Reading a minibinder's interface with a Gemmatimonas outer membrane protein

The starting design is a 75-residue minibinder made of two helices joined by a loop. Its target is an outer membrane protein from Gemmatimonas, possibly just one domain of it. The structures and binding effects described here are a prediction model's best guesses, and none has been measured.

Target sequence: MIARFARFAAAAALVAALPLTASAQFAKGDRVGTVNFMTGGDYNGSGVGVQAEWGILPIGKATLGIGGFVGYQSDSETYGTFKASNSVMPFMAIGNVHFPIASQPKLDLYAGASVGIIRVSWDSNVPAAYNVDGSDTDTGFGIQGGARYWFGSKLGLNGQIGIGDIPLLHAGLSLKF

Starting binder sequence: DEEEEEEIEELEEALAEIREEKKEVEAQLLVLKATPAKGAREKMALFMKQRKFFAVYGGLDAAEQAVEAELRRRQ

The two are predicted to dock like this:
């Protein structure tokens, strides 16, 4: 009879041995959906974002992906009797180059840029003499770098750092579809 | 007593300083409200500056209320 730890150790060893050859975790034809919690950046606050990315073109060992990103980030603070809030909704096209690491077949590293539209709003309950409530839209731009770690063939983790009109930190789940 | 009178005087001086600082922050908020901005990014950047002054104003307002309450308690 195999002990529980022996069965777990054997399963772990088998999983660790499987992907010893180079394999791309992001390749032409791949379709990846991601849902992230997002925080920080120029607009502060936190929120959620969703994106979809398609692998479209190999570039040497790397793969170019393109896709779209939509997010919602909000922040509010209270100062005594006053409250101020702001929100941003980015609607971005994204382009990422994915760099496979042969010794780390479950790891997908990428860097890229985003361009699109941001919708911003701001409001407060400060006295009318100082109040500037409003909303507007503008072009948006971002630069990002990140990683996905795949548990198996379909589900993984995503982590991303961004600058520009996208939140600073992103963390979430990725699904190949 | 003499010690309590000194404490009340210190509170009244603190209150006057708080009120003077509030007036200075109010003036800055008026300047920011009157500042022209084009486009969403500039308007949001201006709002972010205003939030810093809202934070200072709210802190001063809370401090003013606390000192006023203490002065009322002693009188």
């Amino acid at each position: 009879m195999i002990a529980r730890f022996a069965r777990f150790a054997a399963a772990a060893a088998l999983v660790a041995a499987l992907p010893l050859t180079a394999s791309a975790q992001f390749a032409k034809g791949d379709r990846v959906g991601t849902v992230n919690f997002m925080t920080g950046g120029d607009y502060n606050g936190s929120g959620v974002g969703v994106q979809a990315e398609w692998g479209i073109l190999p570039i040497g060992k790397a793969t170019l992906g393109i896709g779209g990103f939509v997010g919602y980030q909000s922040d509010s603070e209270t100062y005594g009797t006053f409250k101020a809030s702001n929100s941003v909704m980015p609607f971005m096209a994204i382009g990422n180059v994915h760099f496979p690491i042969a010794s780390q077949p479950k790891l997908d590293l990428y860097a890229g840029a985003s361009v699109g539209i941001i919708r911003v709003s701001w409001d407060s309950n400060v006295p009318a003499a100082y109040n500037v409530d409003g909303s507007d839209t503008d072009t948006g731009f971002g630069i990002q770098g990140g990683a996905r770690y795949w548990f198996g063939s379909k589900l993984g983790l995503n982590g991303q750092i961004g600058i520009g009109d996208i939140p600073l930190l992103h963390a979430g789940l990725s699904l190949k579809f | 007593d003499e010690e309590e009178e000194e404490e009340i005087e210190e509170l009244e001086e603190a209150l006057a300083e708080i009120r003077e600082e509030k007036k200075e922050v109010e003036a800055q908020l008026l300047v920011l409200k009157a500042t022209p901005a084009k486009g969403a990014r500039e308007k949001m950047a201006l709002f972010m500056k205003q939030r810093k002054f809202f934070a200072v104003y709210g802190g001063l307002d809370a401090a003013e209320q606390a000192v006023e309450a203490e002065l009322r308690r002693r009188q």

The binder's first helix meets a target loop, where binder Glu26, Leu29 and Leu30 gather around target Tyr130 and binder Lys33 hydrogen bonds to the loop's backbone. The second helix lies across the target's strands. At its beginning, binder Arg41 and Lys43 pair with target aspartates. Further along, binder Met44 and Phe47 rest on the sheet, Arg51 pairs with target Asp75 and Glu77, and binder Phe54, Ala55 and Tyr57 reach the area around target Tyr79 and Phe82.

Each variant is built from the best design so far, called the incumbent, and compared with it.

1. What does L30A, in the first helix, do to binding? Predicted affinity stays about the same. Binder Leu30 leans against target Tyr130, whereas alanine only grazes the ring. The leucine seems to contribute little, perhaps because its neighbors also cover that tyrosine. The starting design remains the incumbent.

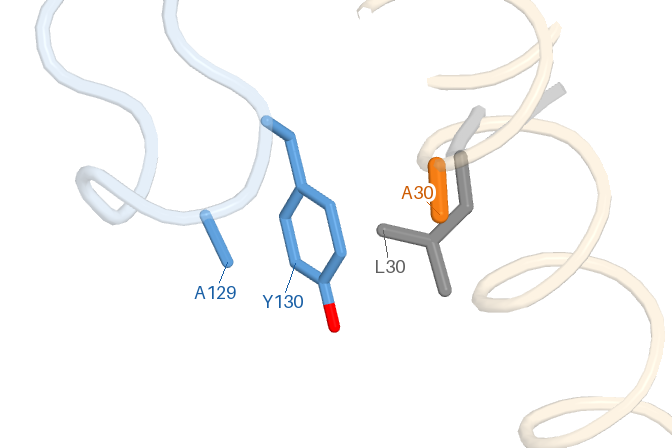
L30A beside target Ala129 and Tyr130, with the old side chain in gray, the new one in orange and the target's residues in blue. Throughout, dashed lines are the polar contacts of just the one model drawn; the text counts only contacts that most of the models share.

2. How does the second helix take F47Q, Q50F and A55L together? This variant is less likely to bind, by the model, and is dropped. In the incumbent, binder Phe47 covers a patch that includes target Ala84, Asn86, Trp122 and Val132, while binder Gln50 touches target Val132 and binder Ala55 touches target Tyr79. The variant cannot be placed reliably, so its contacts are unknown. Exchanging a broad aromatic ring for a polar amide is a plausible cause, but either of the enlarged side chains could also interfere.

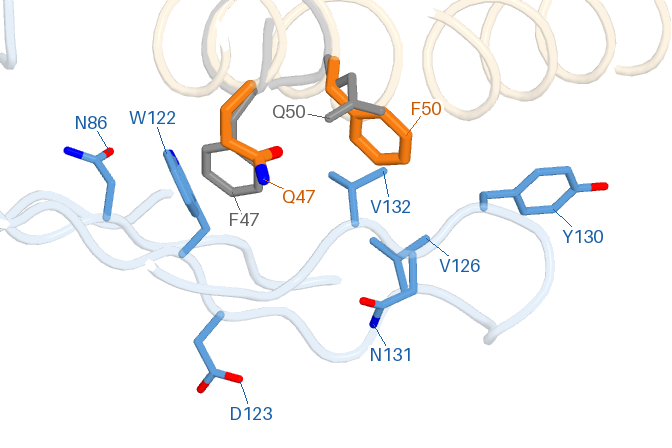
F47Q and Q50F, with target residues including Asn86, Trp122 and Val132.

3. What about combining E26Y, G39K and F47Q? Computed binding goes down, and the incumbent stays. Again the model finds no trustworthy arrangement of the two chains. Binder Glu26 originally lies against target Tyr130, and Gly39, in the binder's loop, only skirts target Asp136 and Asp138. Sharing F47Q with the previous variant strengthens the suspicion that the ring matters, though losing a flexible loop glycine could carry its own cost.

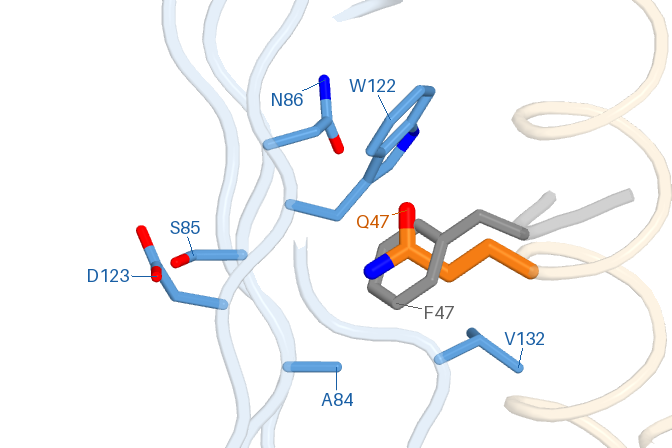
F47Q among target Ala84, Ser85, Asn86, Trp122, Asp123 and Val132.

4. Now take F54A, further along the second helix: what happens? The prediction is essentially unchanged. Binder Phe54 contacts target Tyr79, Ala84 and Val126, while alanine merely brushes target Phe82 and Val126. Elsewhere, binder Phe47 gains target Ser124, binder Gln50 hydrogen bonds to the backbone of target Tyr130, and binder Arg51 settles against target Glu77. Binder Lys33 loses its bond to target Ala129. These adjustments may offset the missing ring, which appears dispensable. The substitution is not kept.

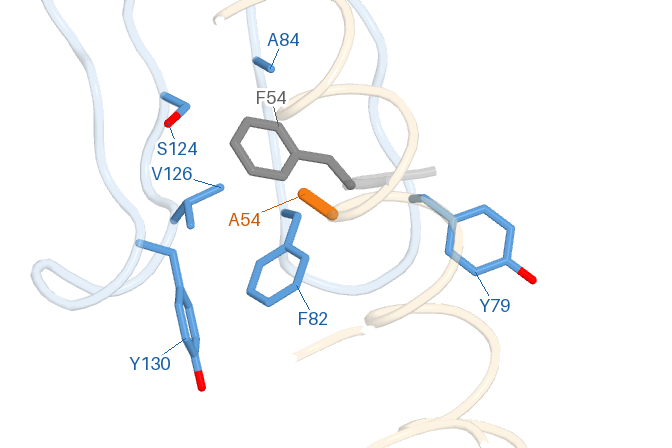
F54A, with target residues including Tyr79, Phe82, Ala84 and Val126.

5. Does M44L change anything? Computed binding holds level, so methionine stays. Leucine meets the same target residues, Tyr43, Asn86 and Val120, and binder Phe47 picks up target Ser124. Both side chains are hydrophobic and similar in size, and this patch seems to accept either shape.

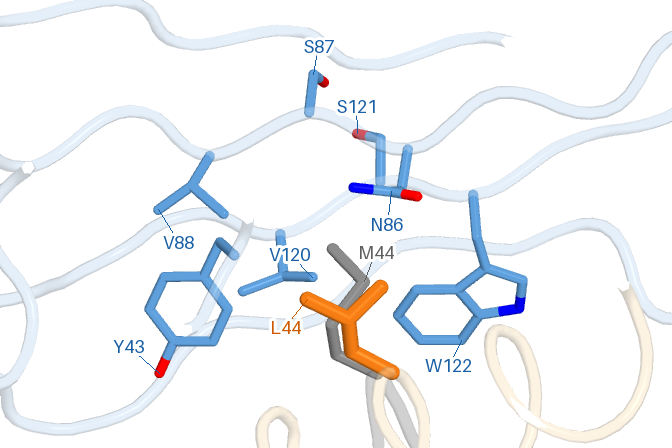
M44L, with target residues including Tyr43, Asn86 and Val120.

6. Where do E26Q, K43G and F47L lead? The set is computed to be unfavorable and is discarded, with no dependable pose to inspect. Binder Lys43 normally lies along target Trp122 and forms a salt bridge with target Asp136. Glycine can do neither and tends to destabilize helices. Leucine keeps binder position 47 hydrophobic but lacks the flat face of phenylalanine, and glutamine removes a charge beside target Tyr130. Any of these could contribute, although once more the loss accompanies removal of Phe47.

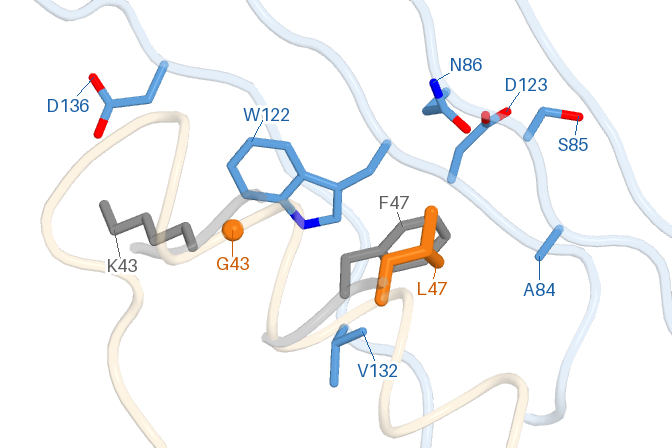
F47L and K43G, with target residues including Asn86, Trp122 and Asp136.

7. What follows from R41K, near the start of the second helix? Predicted affinity is higher, and this variant becomes the incumbent. Binder Arg41 forms salt bridges with target Asp138 and Asp165 and a hydrogen bond to the backbone of target Thr139. Lysine retains the Asp165 bridge and the backbone bond, and now lies against target Ile118 and Asp138. Binder Ala40 also reaches target Asp138, while binder Lys33 loses its bond to target Asn131. The slimmer side chain may fit this acidic corner more closely, making up for the salt bridge it gives up.

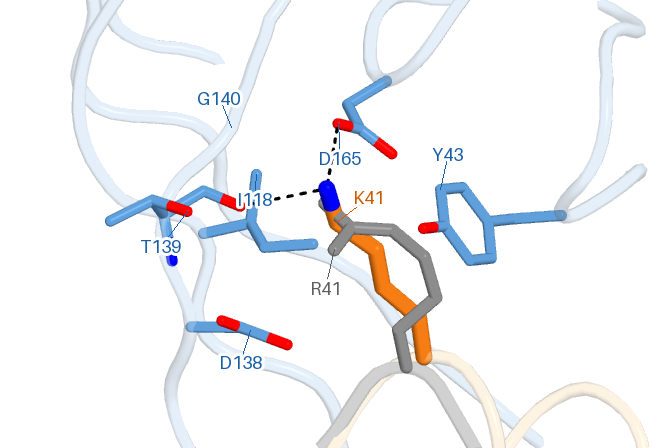
R41K, with target residues including Ile118, Asp138, Thr139 and Asp165.

8. With Lys41 in place, how does E26R fare? It comes out behind in the prediction and is not adopted. In this incumbent, binder Glu26 both touches target Tyr130 and hydrogen bonds to it. Arginine keeps the touch but loses the bond, and binder Tyr57 slips away from target Pro127. Those losses may account for the drop in this particular design.

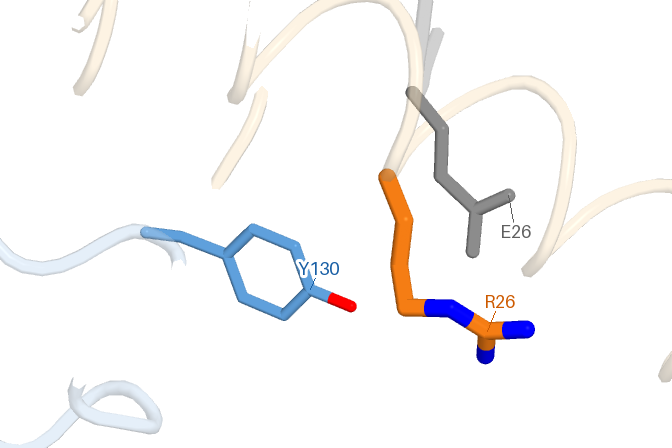
E26R next to target Tyr130.

9. And G59Y, in the second helix? The model sees no real difference in binding. Neither glycine nor tyrosine holds a lasting contact with the target here, so the added ring apparently has nothing to work with. The incumbent is unchanged.

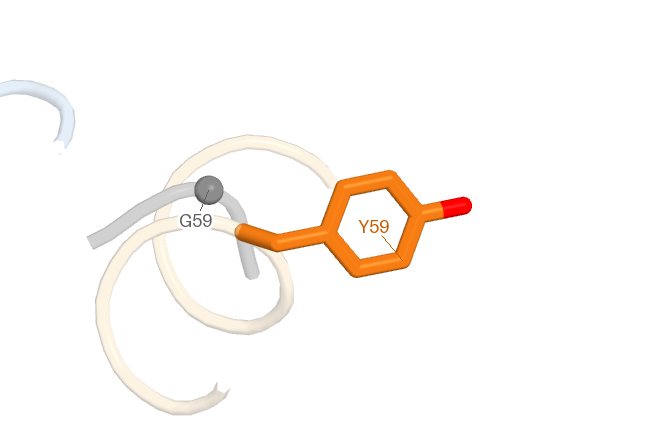
G59Y, with no target residue near enough to be drawn.

10. What comes of T35I, in the binder's loop? Predicted affinity is much as before, and threonine is retained. Neither residue engages the target consistently. Making a side chain more hydrophobic is unlikely to help when it has no partner surface to cover.

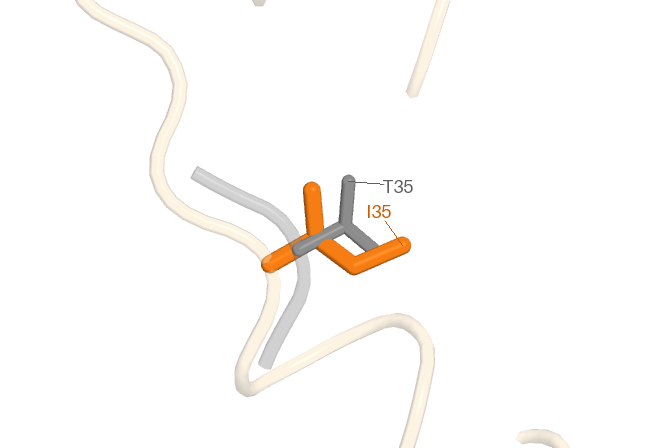
T35I, with no target residue within drawing range.

11. How does the first helix respond to L29N? Computed binding goes down. Binder Leu29 rests against target Tyr130, and asparagine stays in contact while adding a hydrogen bond to that residue's backbone. Binder Tyr57, however, loses target Pro127. A polar amide pays a price for leaving water and suits a helix less well than leucine, which may outweigh the new bond. Leucine stays.

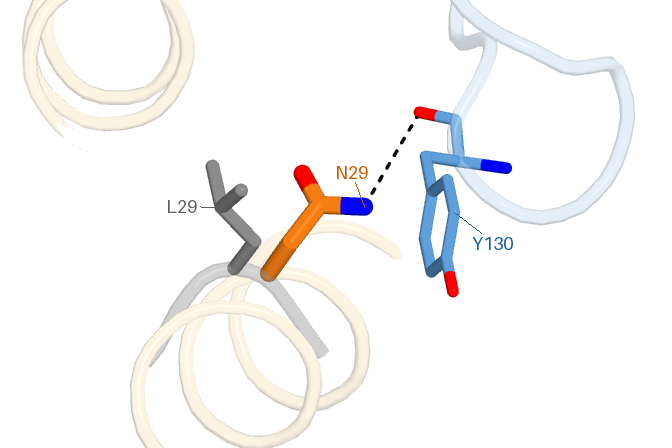
L29N next to target Tyr130.

12. What if K33Q, K41E and K43M are made at once? The variant is far less likely to bind, by the model, and is rejected. No reliable pose emerges. In the incumbent, binder Lys33 bonds to the backbone of target Ala128 and Ala129, binder Lys41 pairs with target Asp165, and binder Lys43 pairs with target Asp136. All these positive charges disappear, and Glu41 would bring a negative one toward target Asp138 and Asp165. Repulsion is a reasonable explanation, but the individual effects cannot be separated.

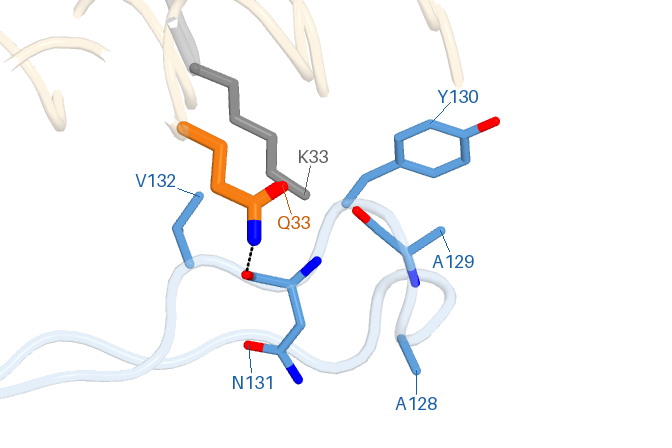
K33Q beside the target loop from Ala128 to Val132.

13. What does K43H do by itself? It finishes level in the prediction and is not carried forward. Histidine preserves the contact with target Trp122 but gives up the salt bridge to target Asp136, while binder Ala40 gains target Val120. That bridge therefore looks optional, at least when the side chain still covers the tryptophan.

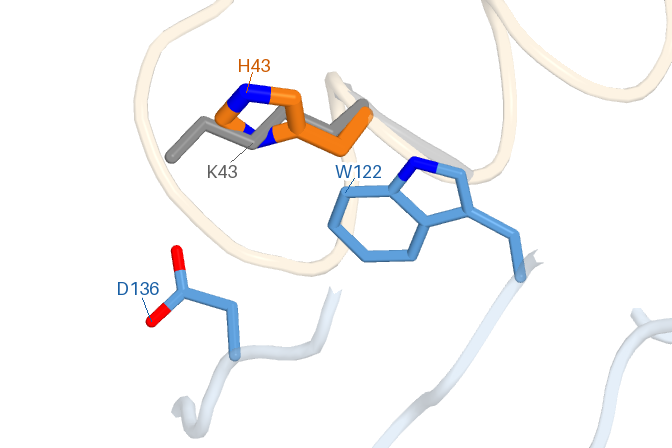
K43H with target Trp122 and Asp136.

14. How do Q50R, F54I and G59Y work as a group? The combination is computed to be favorable and becomes the incumbent. Binder Gln50 only skims target Tyr130 and Val132, whereas arginine lies against Val132 and hydrogen bonds to its backbone. Binder Ile54 keeps target Val126 but leaves Tyr79, and binder Tyr59 now meets target Tyr79 and Gly80. Binder Asp61 gains a hydrogen bond to target Thr81, and binder Phe47 loses target Ala84. Since G59Y alone found no steady partner, the smaller residue at 54 may let the helix settle so that the new ring reaches the target. The gain belongs to the group, with no single substitution shown to be responsible.

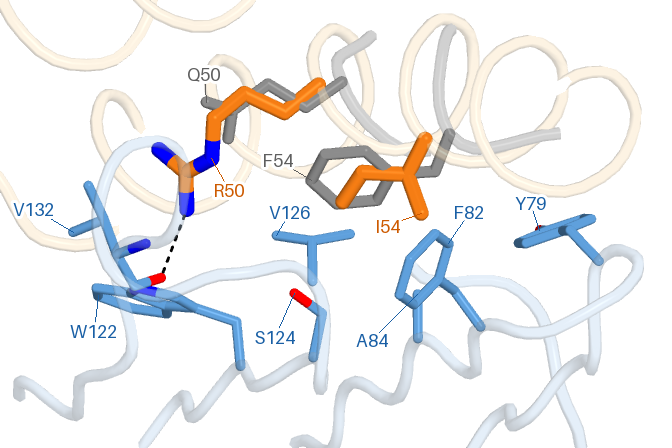
F54I and Q50R, with target residues including Tyr79, Val126 and Val132.

15. What does E26R do in this new background? This time it comes out ahead in the prediction and is kept. Locally the exchange is the same as before: the hydrogen bond to target Tyr130 goes, and the side-chain contact remains. Now, though, binder Tyr57 gains target Val126, and the backbone of binder Ala62 hydrogen bonds to target Thr81. The local contacts do not explain the reversal, which may reflect how the altered second helix sits. A substitution's value can depend on the rest of the design.

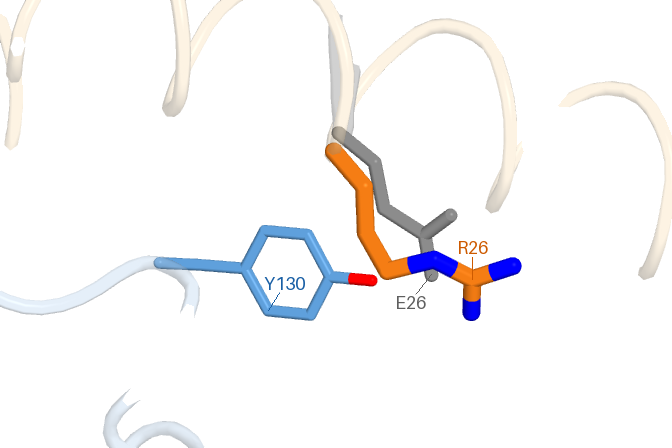
E26R alongside target Tyr130.

16. What is the effect of E12K, E21Q and V67A, spread over both helices? Predicted affinity is much lower, so the incumbent stands. None of these binder positions has a steady target contact before or after. Even so, binder Arg51 loses target Tyr79, and binder Tyr57 loses target Val126 and Pro127. The changed charges or the smaller residue at 67 might disturb how the helices hold together, but the contacts leave the cause open.

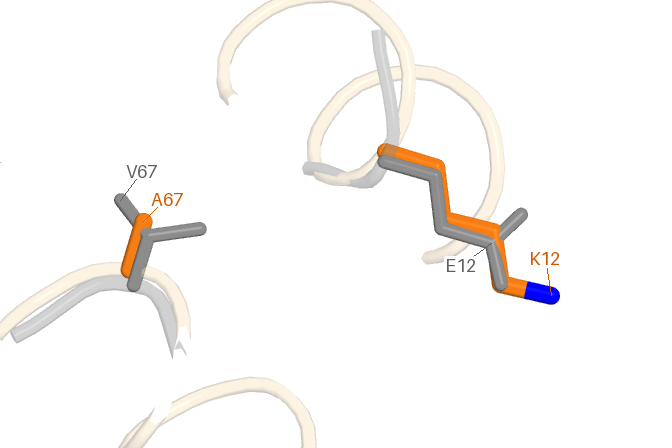
E12K and V67A, with no target residue close enough to appear.

17. What results from L29K, M48Q and Q65M? Computed binding falls sharply, and the variant is set aside. Binder Lys29 still touches target Tyr130, but binder Leu30 loses that ring, and binder Lys33 loses its bond to target Ala128 and its contact with Val132. Binder Met48 rests on target Tyr43 and Asn86, which glutamine only brushes. Binder position 65 hardly reaches target Thr81 with either side chain. Making two hydrophobic contact residues polar probably loosens both helices' hold, though neither substitution is tested alone.

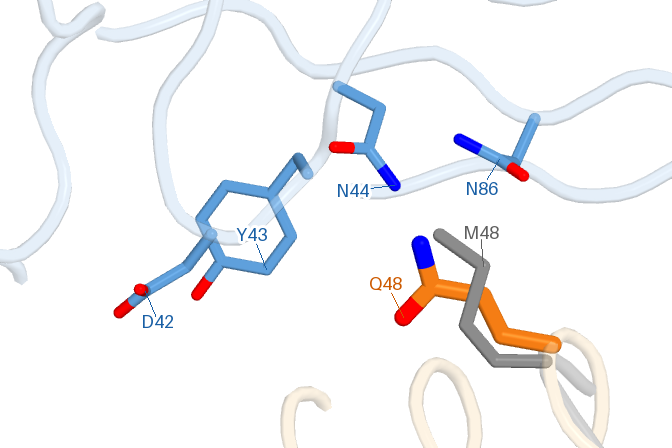
M48Q near target Asp42, Tyr43, Asn44 and Asn86.

The best design overall is variant 15, which carries E26R, R41K, Q50R, F54I and G59Y. It is far more likely to bind than the starting design, by the model, and its interface is predicted with confidence.

Final binder sequence: DEEEEEEIEELEEALAEIREEKKEVRAQLLVLKATPAKGAKEKMALFMKRRKFIAVYGYLDAAEQAVEAELRRRQ

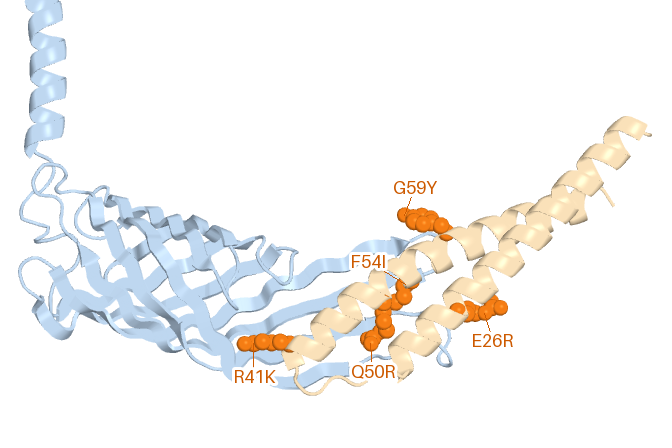
The whole final complex, with the target in pale blue, the binder in pale orange and the side chains that differ from the start as orange spheres.

What does this target want from a binder? Over the strands, the predictions favor hydrophobic side chains: methionine or leucine at binder position 44, Met48 against target Tyr43 and Asn86, and Phe47 against target Asn86 and Trp122. The evidence for the last two comes only from combined substitutions. Beside them, the modelled interface uses positive charge, with lysine preferred to arginine at binder position 41, near target Asp165, and binder Arg51, never varied, pairing with target Asp75. Binder position 43 accepts lysine or histidine against target Trp122.

At the target's Tyr130 loop, the predictions favor binder Leu29, with Lys33 bonding to the backbone, while position 30 tolerates alanine. Binder Arg50, Ile54 and Tyr59 are favored as a set, reaching target Val132, Val126 and Tyr79, and binder Arg26 helps only in the design that already has them.

The predictions argue against polar replacements at binder positions 29, 47 and 48, and against stripping positive charge from the face that meets the target's aspartates. They also caution against assuming that an extra hydrogen bond is a gain, or that residues away from the interface can be changed freely.